The target was the acyl carrier protein from Erysipelotrichaceae, possibly one domain of a longer protein. Acyl carrier proteins are small helical proteins that carry growing acyl chains during fatty acid synthesis.

Target sequence: MIKFWQGESLMNYLEVLDQLVREYAPDHHNLTPETTFEELGMDGIDLVDFMLKVEEKFDIVVPDSKMLDLHSIQDVLDMISESTGQEEKY

The site lay mostly on two target helices. One contributed Gly44 to Glu55, in which Ile45, Val48 and Leu52 offered greasy surface beside the acids Asp46, Asp49 and Glu55. The other ran from Asp64 to Asp69, with Met67 and Leu68 as its apolar contacts. Asp43, Val62, Leu70 and His71 lay in adjoining loops.

The binder was a 92-residue minibinder that met this surface with its second and third helices.

Starting design: HHEEEEEHELSDEEFAFIMDAARFIIEFVKEILHRHGHLSQEVREEMAAILRFVYRVLIKVIRARRGKLTPEQREELRYAFQLIRELFEELQ

This is the structural model for those sequences.
């Protein structure tokens, strides 16, 4: 199993996700991998909407069946890494 | 020239039908769990599979309605997702 690429690629992913999250949580401060969607005040439908934007931004396909298992930003990062199989594209 | 079949937008009527069906299935699972706290693992796995199927259907409804959900429709979906998540945790 290929793990997330670390370091600079993680920072870039977090910056992109931070931008996308602002639509749903405009006043959040610092997005970290440990940040949960509950903490951001995002409910299930907000999460689905957010993940559809993630699919477009990262040019990936997230299985609908796996969206139920997403709880934190780390889960999204893991999904992006698994969908690309390697480093994130820029 | 190629003319593909037009993709059909999900109508409000189709949304309501799907939501009614989804709600019925979710309530079915809820009633089973409420009445039978000692379900076999096999039955629990089947109930979880049913909920995952409903969850996938609801996501497809959102994809089909992209940006055209009324506040009431969003509330229906919000409640359904909340209940599915609670029941799934109970089944795990």
């Amino acid at each position: 199993m290929i793990k997330f690429w670390q370091g600079e690629s993680l920072m870039n992913y977090l910056e992109v996700l931070d931008q996308l999250v602002r639509e749903y949580a405009p006043d959040h401060h610092n997005l970290t991998p440990e940040t949960t969607f509950e903490e951001l005040g995002m409910d299930g439908i907000d999460l689905v909407d957010f993940m559809l934007k993630v699919e477009e931004k990262f040019d990936i396909v997230v299985p609908d069946s796996k969206m139920l298992d997403l709880h934190s930003i780390q889960d999204v990062l893991d999904m992006i890494s698994e969908s690309t199989g390697q480093e994130e594209k820029y | 020239h190629h003319e593909e079949e037009e993709e059909h937008e999900l109508s409000d009527e189709e949304f309501a039908f799907i939501m009614d069906a989804a709600r019925f299935i979710i309530e079915f699972v809820k009633e089973i769990l409420h009445r039978h706290g000692h379900l076999s693992q096999e039955v629990r796995e089947e109930m979880a599979a049913i909920l995952r199927f409903v969850y996938r259907v609801l996501i497809k409804v959102i994809r089909a309605r992209r940006g055209k959900l009324t506040p009431e429709q969003r509330e229906e979906l919000r409640y359904a997702f909340q209940l599915i998540r609670e029941l799934f945790e109970e089944l795990q």

In the starting model, binder helix 2 set Tyr55, Ile59 and Ile62 against the target's apolar residues, while Lys60 and Arg63 paired with its acids. Binder helix 3 added Leu77, Phe81 and Phe88 as apolar contacts and Arg74 and Arg78 as basic ones. No binding measurements support what follows: the structures and the outcomes alike are computed predictions. Each trial was compared with the template, the best design so far, and only a predicted improvement replaced it.

Trial 1 combined R63E, in binder helix 2, with L69I, in the loop before helix 3. For this variant, predicted affinity for the target fell relative to the template. Arg63 had lain against target Leu52 and formed salt bridges with Glu55 and Asp64; Glu63 kept only the Leu52 contact. Residue 69 had little contact either way. Placing a negative charge beside two target acids probably contributed to the loss. The template was unchanged.

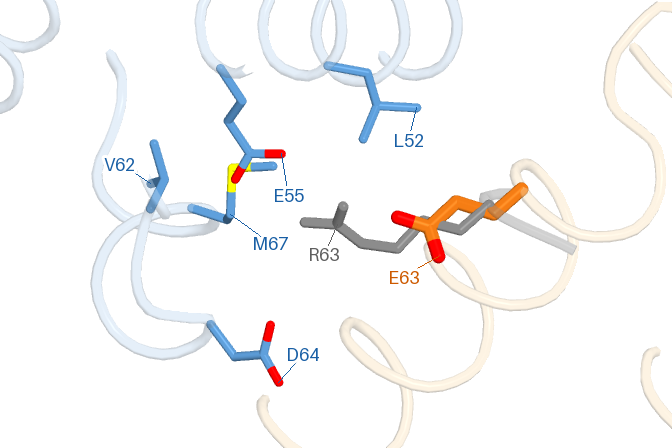
Binder substitution R63E near target Leu52, Glu55, Val62, Asp64 and Met67, with the old side chain in gray, the new one in orange and target residues in blue. Here and below, any dashes link polar atoms that lie close in one sampled model; only those that persist from model to model count as bonds in the text.

Trial 2 mutant: F81Y and F88D, both in binder helix 3; predicted classification: affinity-neutral. Phe81 had packed against target Gly44, Ile45 and Val48, whereas Tyr81 touched Asp43 and Gly44. Phe88 had covered Leu68, and Asp88 made no lasting contact. Arg74 also lost its packing on Ile45. Such losses would ordinarily lead one to expect a lower predicted affinity, so the contacts did not explain the level result. The template stayed in place.

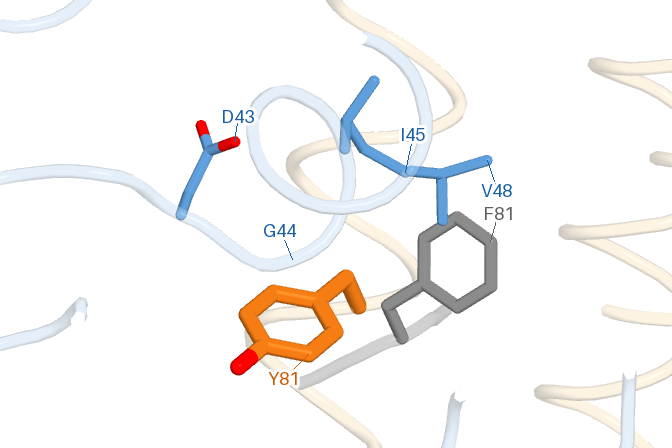
Binder substitution F81Y near target Asp43, Gly44, Ile45 and Val48.

Trial 3 tested F81M alone; predicted target binding was preserved. Met81 packed against the same three target residues as Phe81, namely Gly44, Ile45 and Val48, and Arg63 gained packing on Asp64. Methionine is also large and apolar, which may be why it served as well as phenylalanine here. With no predicted gain, the substitution was not carried forward.

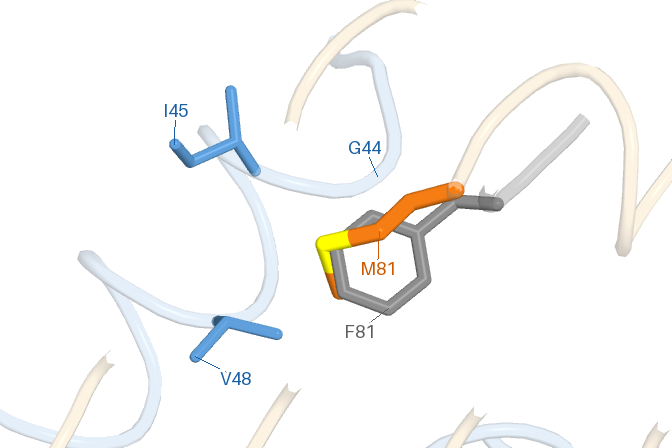
Binder substitution F81M near target Gly44, Ile45 and Val48.

Trial 4 tested L77Y, in binder helix 3. With this substitution in place, the binder plausibly bound the target worse, according to the prediction. Both Leu77 and Tyr77 packed against target Ile45, so the contact list showed no loss. Tyrosine's greater bulk and its polar hydroxyl may have suited this apolar spot less well. Leu77 was retained.

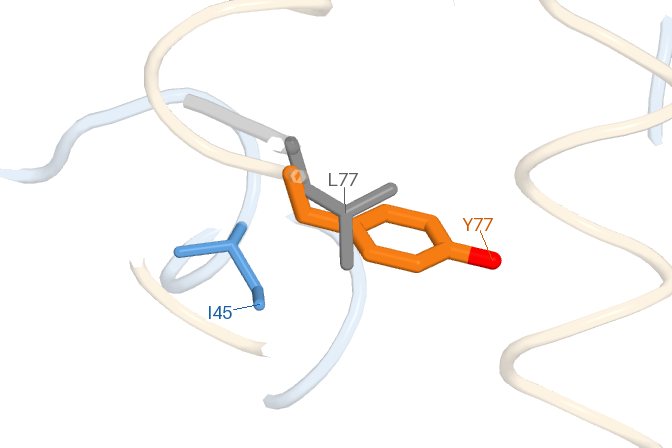
Binder substitution L77Y near target Ile45.

Trial 5 joined I59H, in helix 2, with F81I, in helix 3. For the double variant, predicted affinity for the target fell far below that of the template. Ile59 had packed against target Val48, Asp64 and Met67, and Phe81 against Gly44, Ile45 and Val48. The mutant model was too uncertain for its new contacts to be read. Polar histidine in place of isoleucine may have been poorly suited to the apolar part of this site, but the pair was not separated. The template was unchanged.

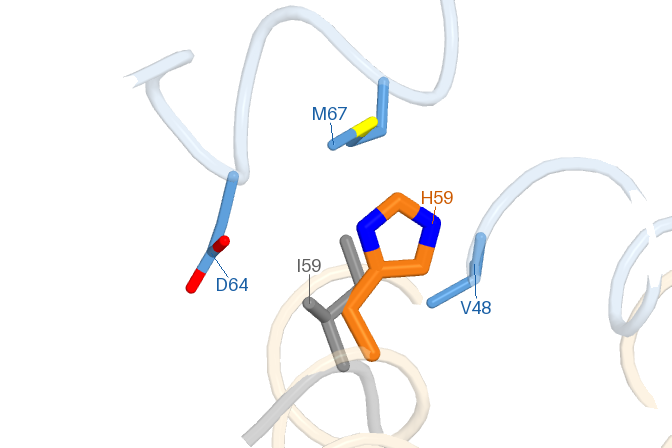
Binder substitution I59H near target Val48, Asp64 and Met67.

Trial 6 mutant: R63K, in helix 2, and R66K, in the following loop; predicted classification: affinity-reducing. Lys63 still packed against target Leu52 and paired with Asp64, but the salt bridge to Glu55 was gone. Residue 66 had no lasting target contact before or after. Positive charge alone therefore did not reproduce the arginine's contacts, and the lost Glu55 pairing may account for the decline. Both arginines were kept.

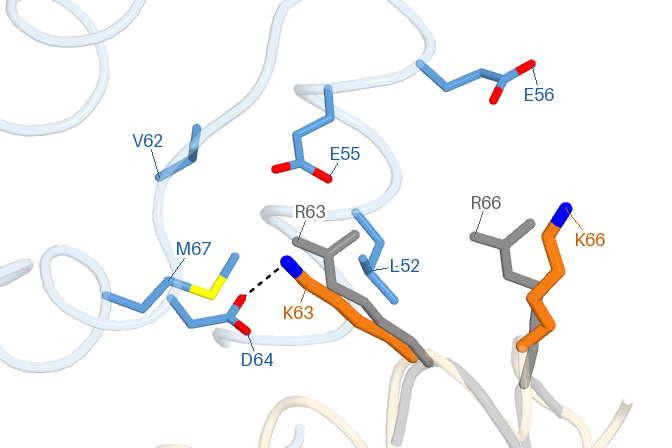
Binder substitutions R63K and R66K near target Leu52, Glu55, Glu56, Val62, Asp64 and Met67.

Trial 7 combined K60N and R63V, both in helix 2; predicted target binding was greatly diminished. Lys60 had formed a salt bridge with target Asp64, and Arg63 had paired with Asp64 and Glu55 while packing on Leu52. No trustworthy placement was obtained for the mutant. Two positive charges facing target acids had been removed together, a likely reason for the drop, although their separate shares were unknown. The template was retained.

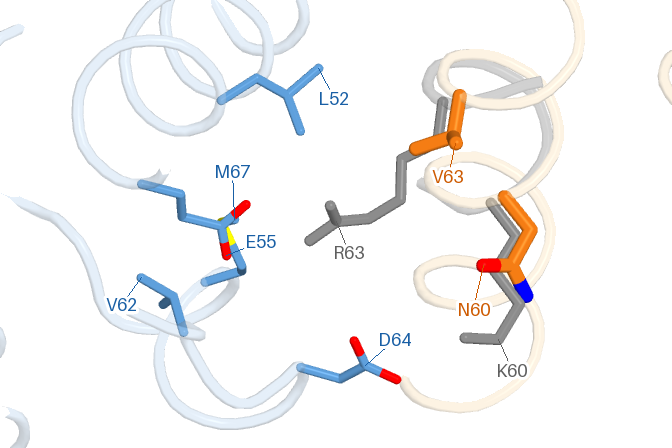
Binder substitutions R63V and K60N near target Leu52, Glu55, Val62, Asp64 and Met67.

Trial 8 combined K60E, in helix 2, with R78E, in helix 3. With both in place, the binder plausibly bound the target much worse, again by prediction. Lys60 had paired with target Asp64; Arg78 had paired with Asp43 and packed on Ile45. The mutant's position on the target could not be modelled reliably. Both changes turned a positive charge negative beside a target acid, so repulsion was a plausible cause. Neither was adopted.

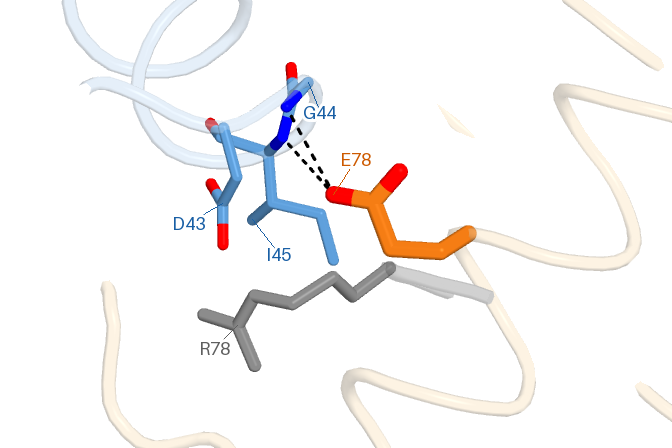
Binder substitution R78E near target Asp43, Gly44 and Ile45.

Trial 9 paired R56K, in helix 2, with L77A, in helix 3. For this variant, predicted affinity for the target fell relative to the template. Lys56 lost the packing that Arg56 had made on target Asp64. Ala77 still touched Ile45, but Tyr55 lost Met67, Phe81 lost Val48 and Phe88 lost Leu68. The smaller alanine may have loosened the apolar packing, though the trial could not divide the effect between the two substitutions. The template stood.

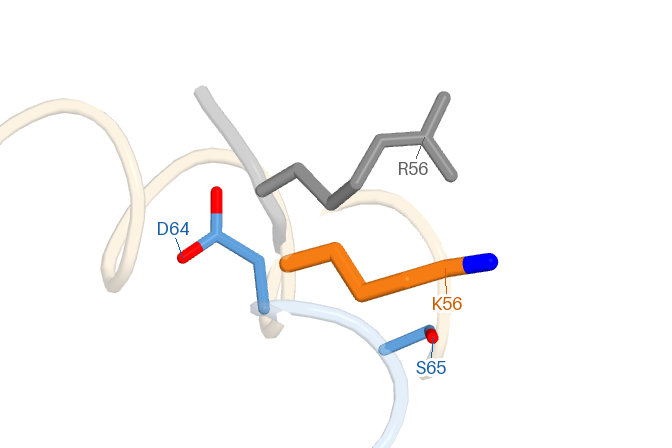
Binder substitution R56K near target Asp64 and Ser65.

Trial 10 mutant: V54T and I59V, both in helix 2; predicted classification: affinity-enhancing. Val59 packed against target Val48, Asp64 and Met67, exactly as Ile59 had. Residue 54 made no lasting target contact in either form. The contacts therefore did not explain the gain, and the trial did not show which substitution supplied it. Both were carried forward in the new template.

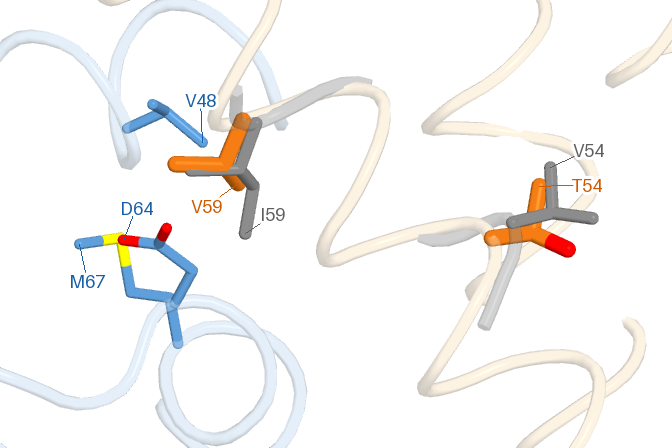
Binder substitutions I59V and V54T near target Val48, Asp64 and Met67.

Trial 11 combined Y55F, in helix 2, with E72A, in helix 3; predicted target binding was preserved. Phe55 packed against target Met67 and Leu68 just as Tyr55 had, and residue 72 lacked a lasting contact throughout. The aromatic ring probably mattered more here than the tyrosine hydroxyl. The template was not replaced.

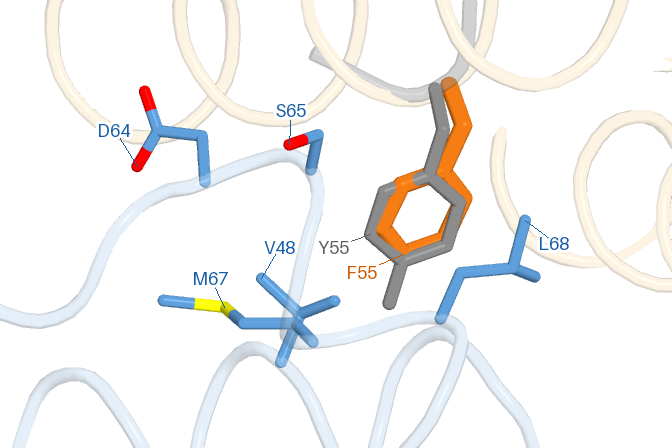
Binder substitution Y55F near target Val48, Asp64, Ser65, Met67 and Leu68.

Trial 12 combined V59K and R63H in helix 2. With the pair in place, the binder plausibly bound the target much worse, as predicted. Val59 had packed against target Val48, Asp64 and Met67. Arg63 had packed on Leu52 and Asp64 and formed salt bridges with Glu55 and Asp64. The mutant model was too uncertain to interpret, but loss of arginine's strong positive charge may have contributed. Neither substitution was kept.

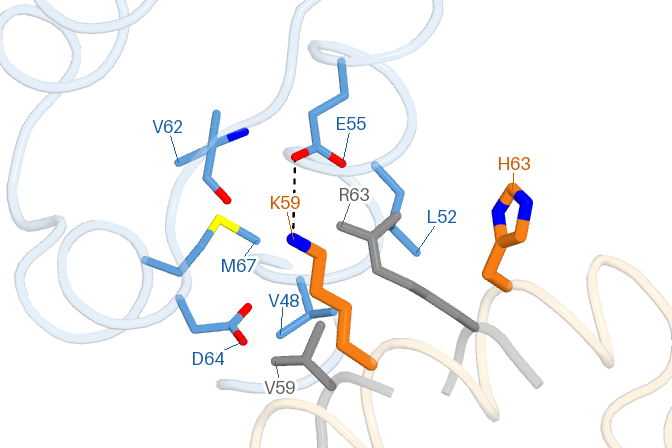
Binder substitutions V59K and R63H near target Val48, Leu52, Glu55, Val62, Asp64 and Met67.

Trial 13 joined R52M, in helix 2, with F81L, in helix 3. For this variant, predicted affinity for the target fell far below that of the template. Arg52 had hydrogen-bonded to the backbone of target Ser65 and paired with Asp69; Met52 packed on Asp64, Ser65 and Leu68 instead. Leu81 lost Val48, and salt bridges from Arg74 to Asp49 and Arg78 to Asp43 disappeared. Lost charge pairing was a probable contributor, but the two substitutions were not isolated. The template was unchanged.

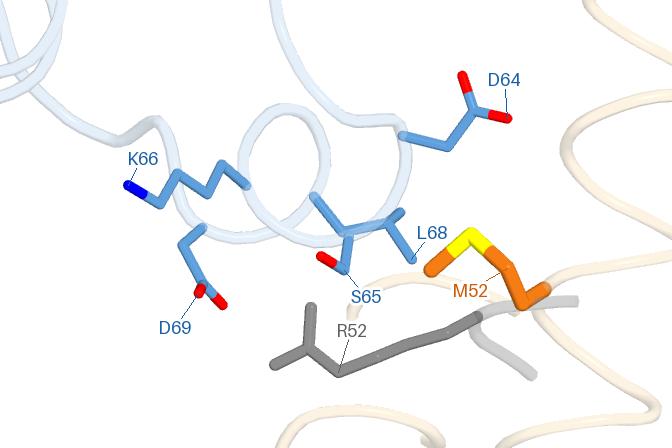
Binder substitution R52M near target Asp64, Ser65, Lys66, Leu68 and Asp69.

Trial 14 mutant: Q82N, in helix 3; predicted classification: affinity-enhancing. Gln82 had no lasting target contact. Asn82 packed against target Asp43 and hydrogen-bonded to the backbone of Gly44. The shorter amide side chain apparently suited this polar edge better, and the new contacts offered a reasonable explanation. Asn82 entered the template.

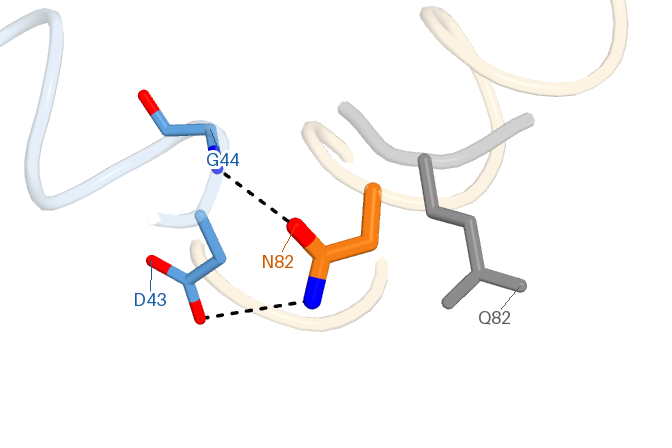
Binder substitution Q82N near target Asp43 and Gly44.

Trial 15 returned to F81Y, this time alone and in the newer template; predicted target binding was greatly diminished. Tyr81 kept Gly44 but lost target Ile45 and Val48. Arg52 also lost its contacts with Ser65 and its salt bridge to Asp69. The added hydroxyl may have fitted poorly against the apolar residues. The same substitution had been neutral alongside F88D in the starting design, so its effect appeared to depend on context. Phe81 remained.

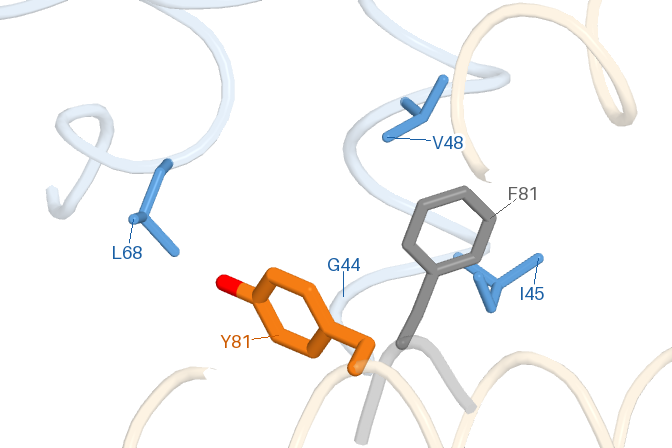
Binder substitution F81Y near target Gly44, Ile45, Val48 and Leu68.

Trial 16 tested F88S, near the end of helix 3. With Ser88 in place, the binder plausibly bound the target worse, by prediction. Phe88 had packed against target Leu68, whereas serine made only marginal contact with it. A small polar side chain probably could not replace the phenylalanine's apolar surface. The template kept Phe88.

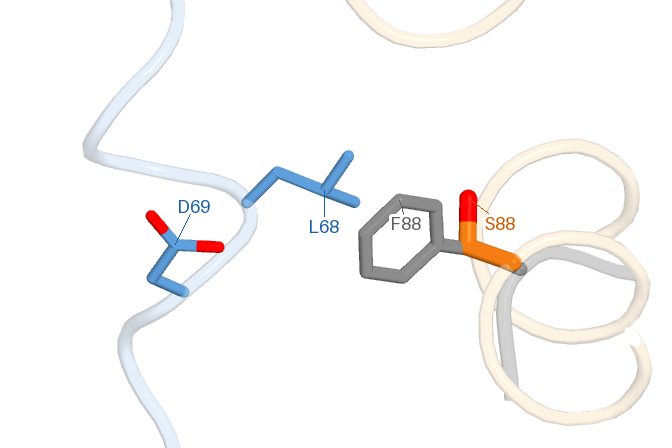
Binder substitution F88S near target Leu68 and Asp69.

Trial 17 combined R56A, in helix 2, with E89D, in helix 3. For this variant, predicted affinity for the target rose relative to the template. Arg56 had packed on target Ser65; Ala56 packed on both Asp64 and Ser65. Residue 89 stayed at the margin of His71 in either form. Alanine's small size may have allowed closer packing, but the contribution of E89D was not separated. Both substitutions joined the template.

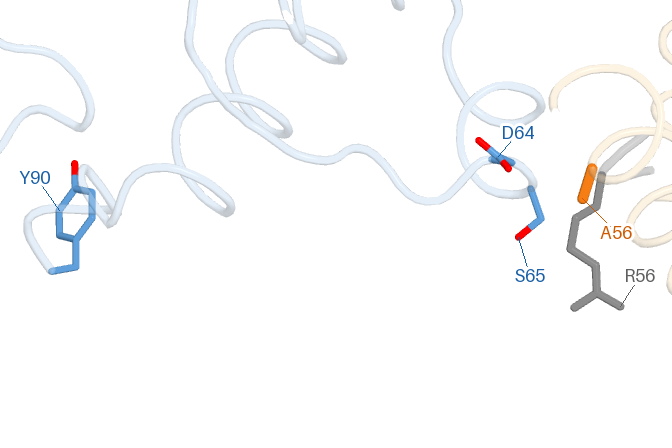
Binder substitution R56A near target Asp64, Ser65 and Tyr90.

Trial 18 mutant: R63A, in helix 2, and F88Y, in helix 3; predicted classification: strongly affinity-reducing. Arg63 had packed on target Leu52, paired with Glu55 and Asp64, and hydrogen-bonded to the backbone of Val62. Ala63 retained only a slight touch on Leu52. Tyr88 kept Leu68 and gained a hydrogen bond to Asp69, while Tyr55 reached Val48 and Ile62 reached Leu52. These gains evidently did not compensate, and the loss of Arg63's charge was the likelier cause. The template was unchanged.

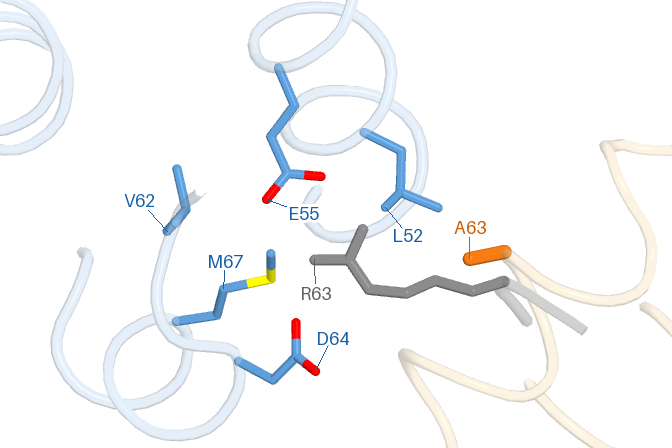
Binder substitution R63A near target Leu52, Glu55, Val62, Asp64 and Met67.

Trial 19 combined V59K, in helix 2, with R78N, in helix 3; predicted target binding was diminished. Lys59 kept Val59's contacts, added Leu52, and paired with target Glu55 and Asp64. Arg63, however, lost Leu52 and the Val62 backbone, and Ala56 lost Ser65. Asn78 hydrogen-bonded to the backbone of Ile45 but gave up Arg78's salt bridges with Asp43 and Asp46. Arg85 gained hydrogen bonds to the backbones of Met67 and Leu70. Loss of charge at position 78 may have outweighed the additions. The template from trial 17 stood.

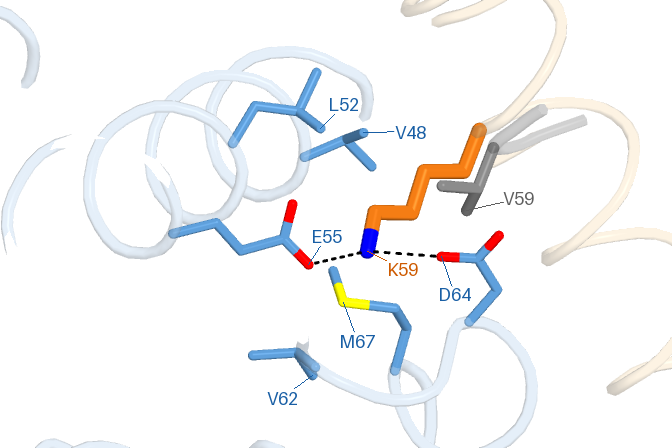
Binder substitution V59K near target Val48, Leu52, Glu55, Val62, Asp64 and Met67.

The overall best was therefore the trial 17 design, which carried V54T, R56A, I59V, Q82N and E89D. It was predicted to bind far better than the starting design.

Final design: HHEEEEEHELSDEEFAFIMDAARFIIEFVKEILHRHGHLSQEVREEMAAILRFTYAVLVKVIRARRGKLTPEQREELRYAFNLIRELFDELQ

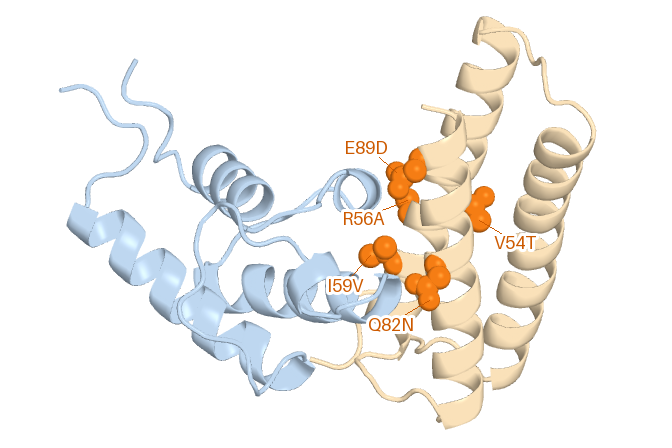
The whole final complex, with the target in pale blue, the binder in pale orange, and the side chains that differ from the start as orange spheres.

Taken together, the predictions favored a binder that matched the target's mix of acids and apolar side chains. Arg63 was the most consistent basic position: all five replacements, including lysine, accompanied a predicted loss, although each had a partner substitution. Lys60 and Arg78 also appeared to want positive charge opposite Asp64 and Asp43, and Arg52 probably helped through Ser65 and Asp69; these three were never tested alone.

Apolar contact was favored at positions 55, 59, 77, 81 and 88. Position 55 seemed to need an aromatic ring more than a hydroxyl. Valine served at 59, while histidine and lysine appeared only in variants with lower predicted affinity. Leucine was preferred to tyrosine at 77. Phenylalanine or methionine suited 81, but tyrosine was risky there. Phenylalanine was better than serine at 88, although aspartate was tolerated in one pairing. Small side chains were favored at two edges: asparagine at 82, beside Asp43 and Gly44, and, less certainly, alanine at 56, beside Asp64 and Ser65. The predictions advised against placing acids opposite the target's acids, removing the arginine at 63, or putting polar groups against Ile45 and Val48.